# Mutating a minibinder against Mycena kinesin light chain

The target is kinesin light chain from Mycena: MGNLAFTYSRLGEFKKAQELQIVVLEKRKQFLGDNHSETLTAMGHLANTYRYLGEFKKAQELEIGVLEKQKQFLGDNHPVTLTAMSNLASTYNNLGEFKKAQELQIVVLEKRKQFLGDNHPDTLGAIGNLACTYGDLGEFKKAQELEIVVLEKKDTVLG

The starting minibinder: SLSRSERMIEMARAYLREFLRRGDPDYFDAARERLFAEFGGGSEDDDDEAQYLFSYVLDEALLAV

All structures and binding outcomes here are computed predictions, not measurements.

## 1. D59N

Would dropping D59N mean missing a better binder?

No, predicted binding falls sharply. D59, on the binder's third helix, rests against target V24 and forms a salt bridge with target R28. Asparagine is similar in size but neutral, and the mutant cannot be placed reliably on the target, which suggests that the charge matters.

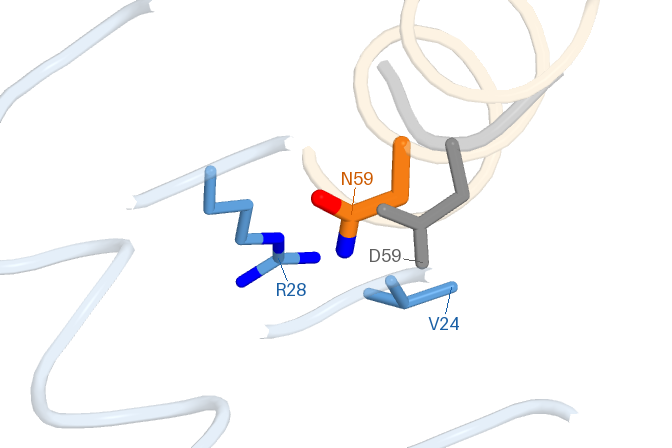
D59N overlaid on the earlier pose, with the old side chain gray, the new one orange, and target V24 and R28 blue. Each close-up shows one of several predicted models, with close polar atoms joined by dashes; the text follows the consensus of the predictions, so the two can differ.

## 2. L20A

Is the binder's L20A mutant better, worse or the same as the running best?

Far worse, by prediction. This first-helix leucine lies against the ring of target F31. With alanine, no convincing complex emerges, probably because a methyl group is too short to cover that hydrophobic surface.

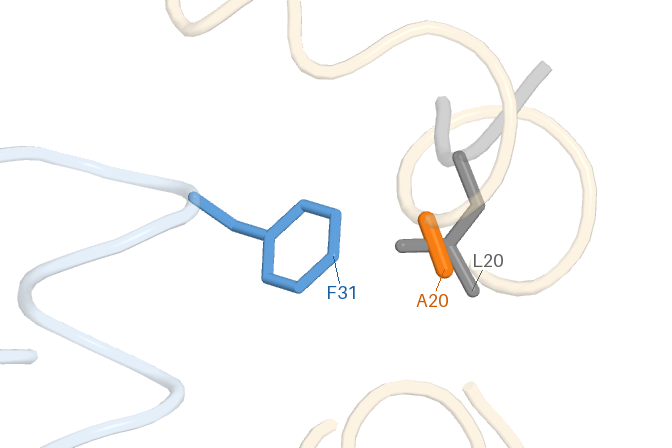
L20A overlaid on the earlier pose, beside target F31.

## 3. L63F

After L63F, how well does the design bind?

Less well, the prediction says. L63, on the third helix, nestles against target L20, V23 and V24. Phenylalanine keeps both valines but trades target L20 for M1 and K27. Hydrogen bonds involving backbone atoms also appear, from binder Y52 to target N3 and from binder D59 to target G2. These additions do not pay off, perhaps because the rigid ring fits the patch less comfortably.

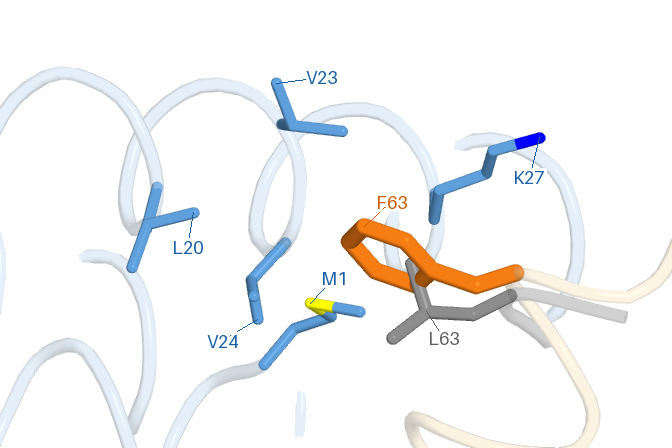
L63F with target M1, L20, V23, V24 and K27.

## 4. D59S

Does D59S leave binding unchanged?

No, computed binding drops steeply. Serine is shorter than the aspartate that touches target V24 and pairs with target R28, and no dependable pose results. As with asparagine, a neutral polar group seems a poor substitute for a negative charge.

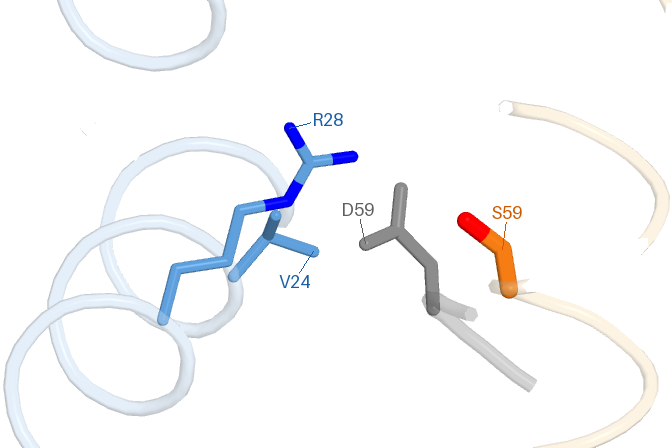
D59S overlaid on the earlier pose, near target V24 and R28.

## 5. F19M

I'm tempted to drop F19M. Would I miss a better binder?

No, it is expected to bind much less well. F19, on the first helix, presses against target F31 and L32, whereas the mutant has no trustworthy placement. Methionine is also hydrophobic, so the broad, flat ring may be what counts.

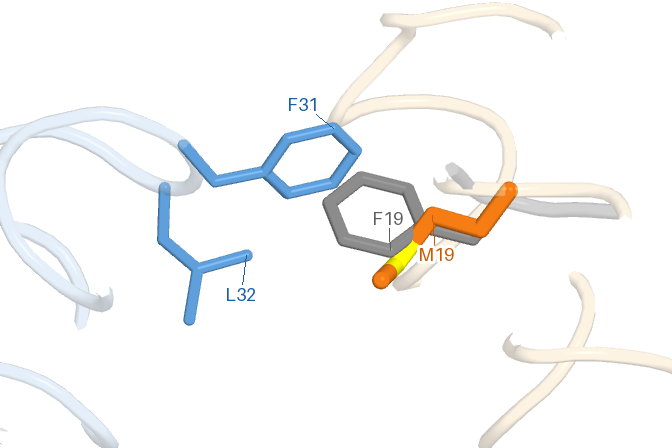
F19M with target F31 and L32.

## 6. F54H

How does F54H compare with the running best?

It is predicted to be far worse. F54, on the third helix, only grazes target E38, yet histidine leaves the whole binding arrangement uncertain. That faint contact does not explain so large a loss.

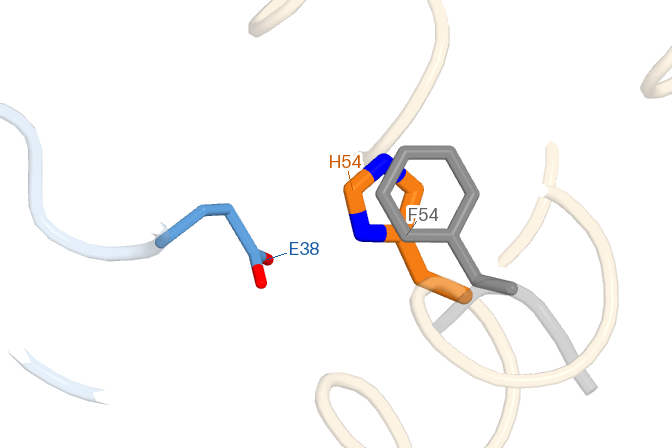
F54H overlaid on the earlier pose, beside target E38.

## 7. F28R

How well does the design bind with F28R?

Much less well, as modelled. F28, on the second helix, spans target L32, H36 and E38. Arginine could in principle pair with that glutamate, but no reliable complex appears. A flexible, charged chain apparently cannot replace the ring's nonpolar surface.

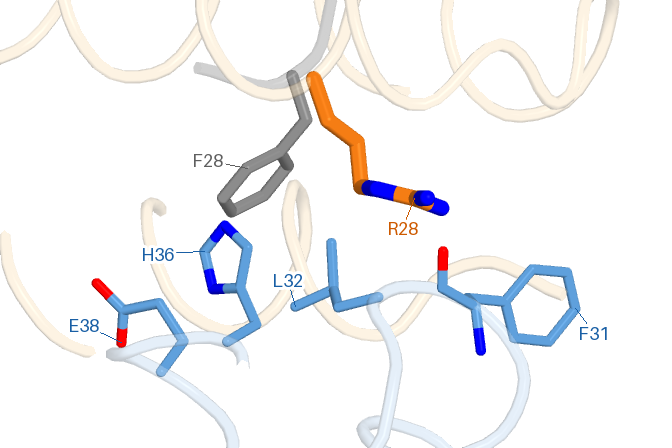
F28R overlaid on the earlier pose, with target F31, L32, H36 and E38.

## 8. F28L

Is binding the same after F28L?

No, predicted binding goes down. Leucine still meets target L32 but misses H36 and E38. Binder D29 also loses its hydrogen bond to target H36, and binder R32 its salt bridge to target E38, although binder F54 now leans on that glutamate. A smaller hydrophobic side chain seems to do only part of the ring's job.

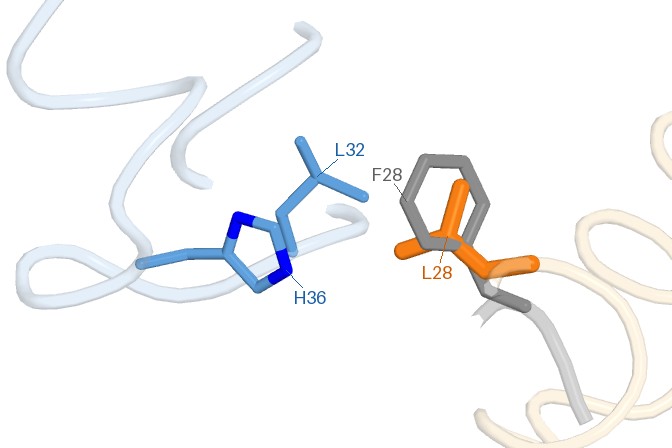
F28L with target L32 and H36, the old binder overlaid on the new pose.

## 9. L63A

Would leaving out L63A cost me a better binder?

No, modelled binding declines greatly. Where leucine covers target L20, V23 and V24, alanine merely brushes target M1. Together with L63F, this points to a medium-sized hydrophobic side chain at the end of the third helix.

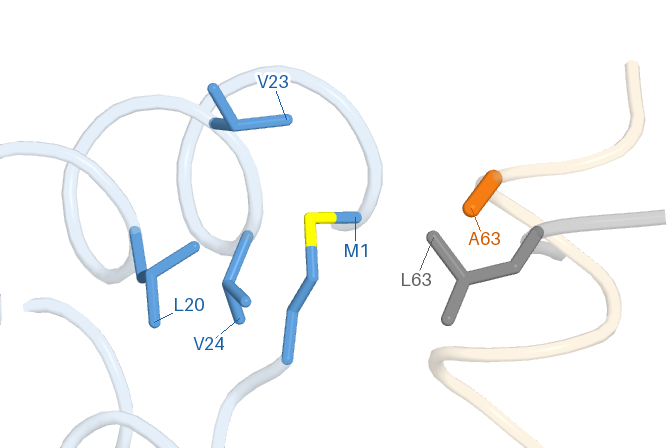
L63A with target M1, L20, V23 and V24.

## 10. F28N

Is F28N better, worse or the same for binding?

Much worse, by computation. A small polar amide replaces the ring that rests on target L32, H36 and E38, and the mutant finds no credible pose. Lost hydrophobic packing is again the likely cause.

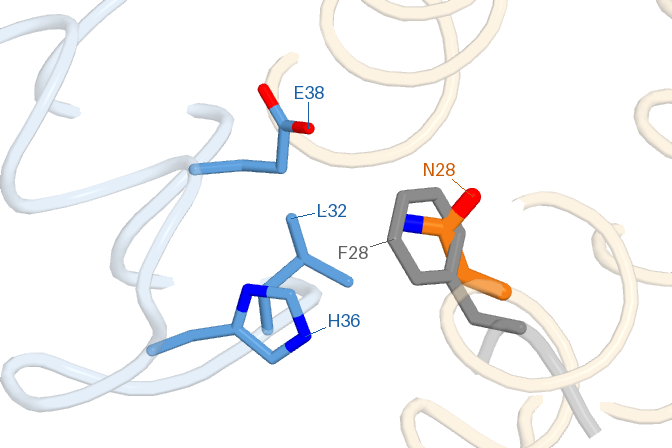
F28N overlaid on the earlier pose, with target L32, H36 and E38.

## 11. V65A

After V65A, how well does the binder hold on?

About as well as before, by prediction. The binder's last residue sits in a loop, touches target F31 and hydrogen-bonds through the backbone to target K27. Alanine preserves both contacts, so valine's extra bulk appears dispensable. The starting design remains the running best.

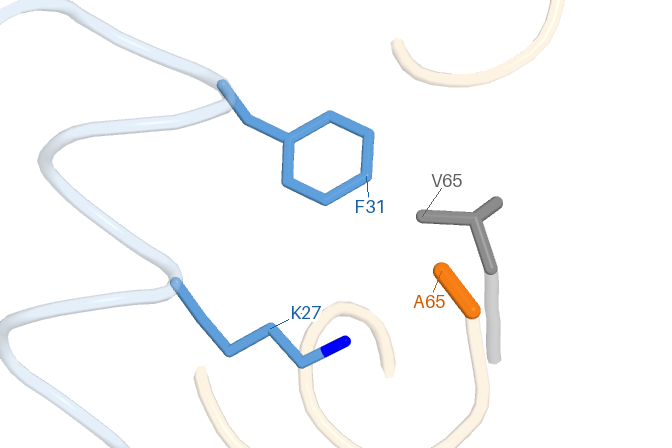
V65A with target K27 and F31.

## 12. P25W

Does P25W leave binding unchanged?

Yes, predicted binding is about the same. P25, on the second helix, hardly reaches target F31 and L32, while tryptophan settles against target L32 and H36. However, binder F19 loses target F31, binder F28 loses target E38, and binder D29 loses its hydrogen bond to target H36. Gains and losses may cancel, and the mutation is not kept.

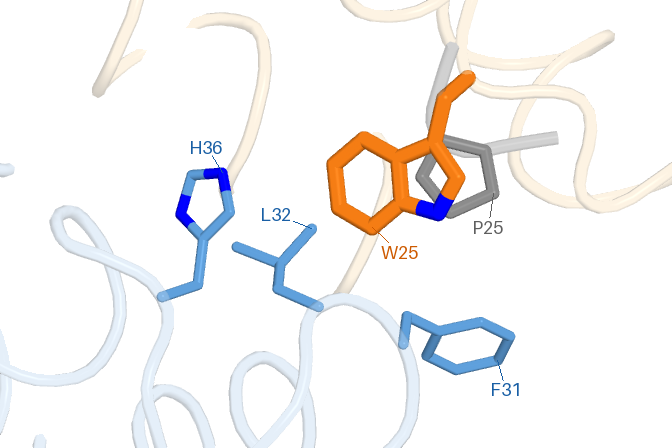
P25W with target F31, L32 and H36, the old binder overlaid on the new pose.

## 13. F28V

If I skip F28V, am I passing over a better binder?

No, it is computed to bind far less well. Of the ring's partners, target L32, H36 and E38, valine only skims L32. Binder F54 gains packing against target E38, but binder D29 loses its bond to target H36 and binder L63 slips off target V23. Valine's shorter reach may be why it fares worse than leucine.

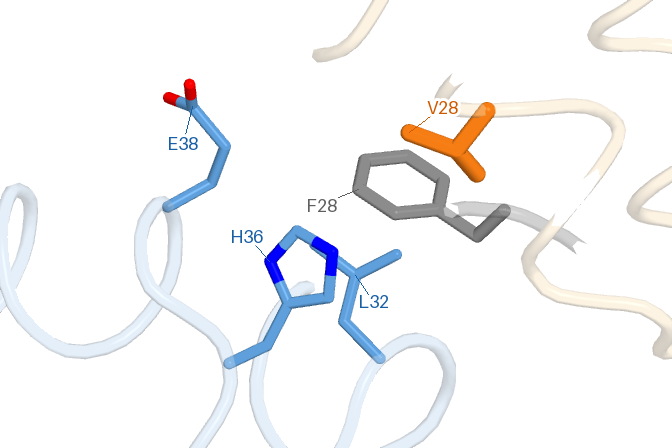
F28V with target L32, H36 and E38.

## 14. P25V

Is P25V better, worse or the same as the running best?

Better, according to the prediction. Proline's glancing contacts with target F31 and L32 give way to proper packing against L32. Valine seems large enough to add hydrophobic contact without disturbing its neighbours as tryptophan does. This mutant becomes the running best.

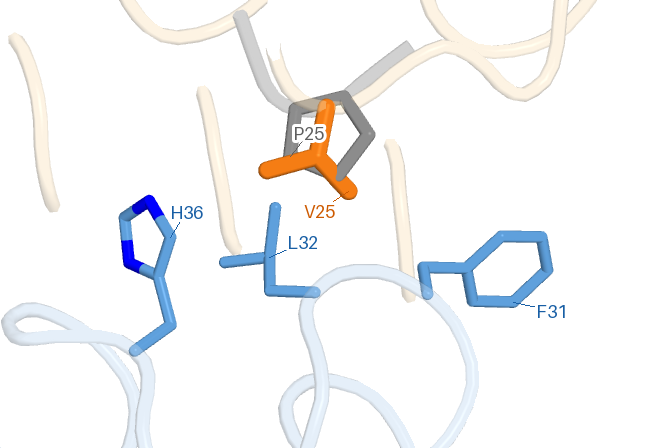
P25V with target F31, L32 and H36.

## 15. S55E

With S55E added to P25V, how well does the design bind?

It is expected to bind better. S55, on the third helix, scarcely meets target R28 and E38. The longer glutamate lies along target R28, forms a salt bridge with it and hydrogen-bonds to target H45, while binder Q51 gains a hydrogen bond to target E38. These gains apparently outweigh placing a negative charge near that target glutamate. The running best now carries both mutations.

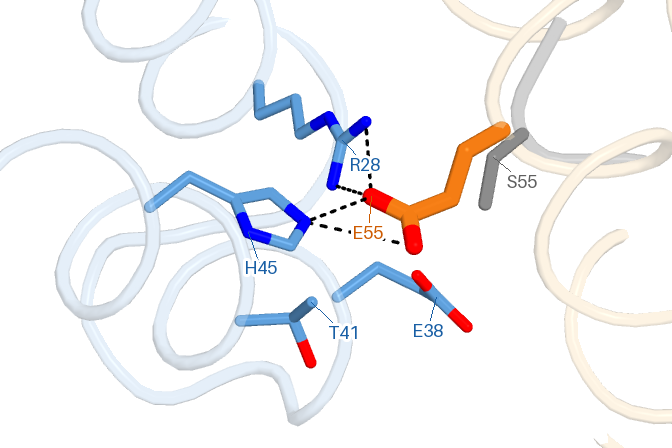
S55E with target R28, E38, T41 and H45.

## 16. V65A

On this running best, does V65A leave binding unchanged?

Yes, computed binding stays roughly level. Alanine keeps the contact with target F31, though this time the backbone hydrogen bond to target K27 is absent. That bond may contribute little. Valine stays.

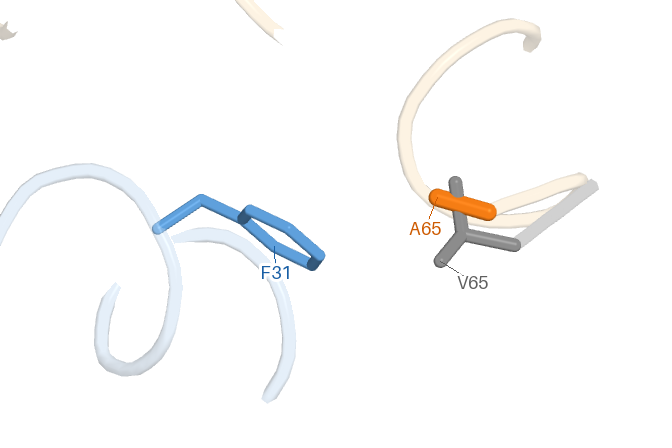
V65A beside target F31.

## 17. L63T

Would setting L63T aside mean losing a better binder?

No, predicted binding is far weaker. In the running best, L63 sits against target V23 and V24. Threonine makes no consistent contact, the binder shifts, and binder V25 parts from target L32. Short and partly polar, threonine probably cannot anchor this end of the helix.

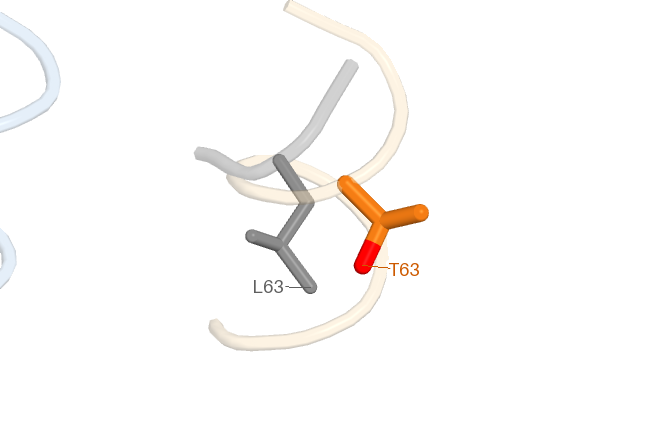
L63T, with the old binder overlaid on the new pose and no target residue near enough to draw.

## 18. F19M

Alongside P25V + S55E, is F19M better, worse or the same?

Far worse, as modelled. Phenylalanine covers target F31 and L32, but methionine keeps no stable hold on the target. The improvements elsewhere do not seem to relieve the need for this ring.

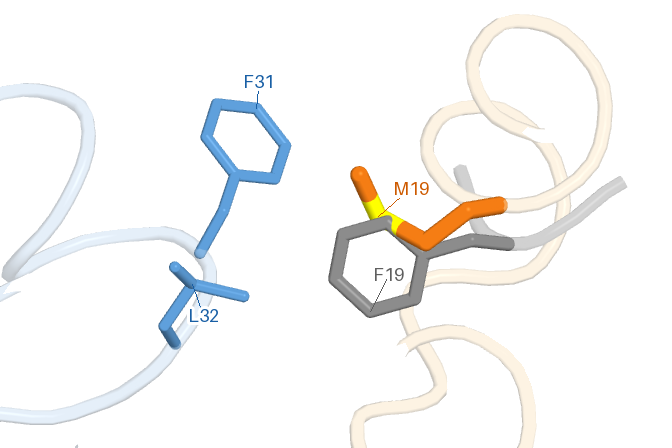
F19M near target F31 and L32.

## What does this target want from a binder?

The best design overall carries P25V + S55E, has a confidently modelled interface and is predicted to bind far better than the start: SLSRSERMIEMARAYLREFLRRGDVDYFDAARERLFAEFGGGSEDDDDEAQYLFEYVLDEALLAV

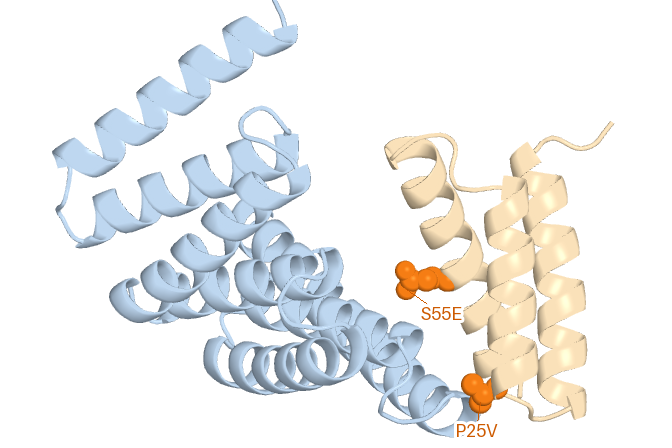
The final complex, with the target pale blue, the binder pale orange and the P25V + S55E side chains as orange spheres.

The predictions favor hydrophobic cover over target F31 and L32, supplied by phenylalanines at binder positions 19 and 28, leucine at 20 and a compact valine at 25. At binder position 63, facing target V23 and V24, leucine does better than the larger and smaller residues tried. Binder L58 and L62 also lie against the target helix around R28, though no mutant tests them.

They also favor negative charge around target R28, from binder D59 and E55, with E55 reaching target H45 too. Binder D29 bonds to target H36, and binder R32 and Q51 to target E38, but their separate contributions are untested.

The changes to avoid in the binder, by these predictions, are neutralizing D59, shortening L20 or L63, and replacing the rings of F19 or F28. F54 is also worth keeping despite its modest contact. Tryptophan at 25 brings no net gain, and position 65 accepts either valine or alanine.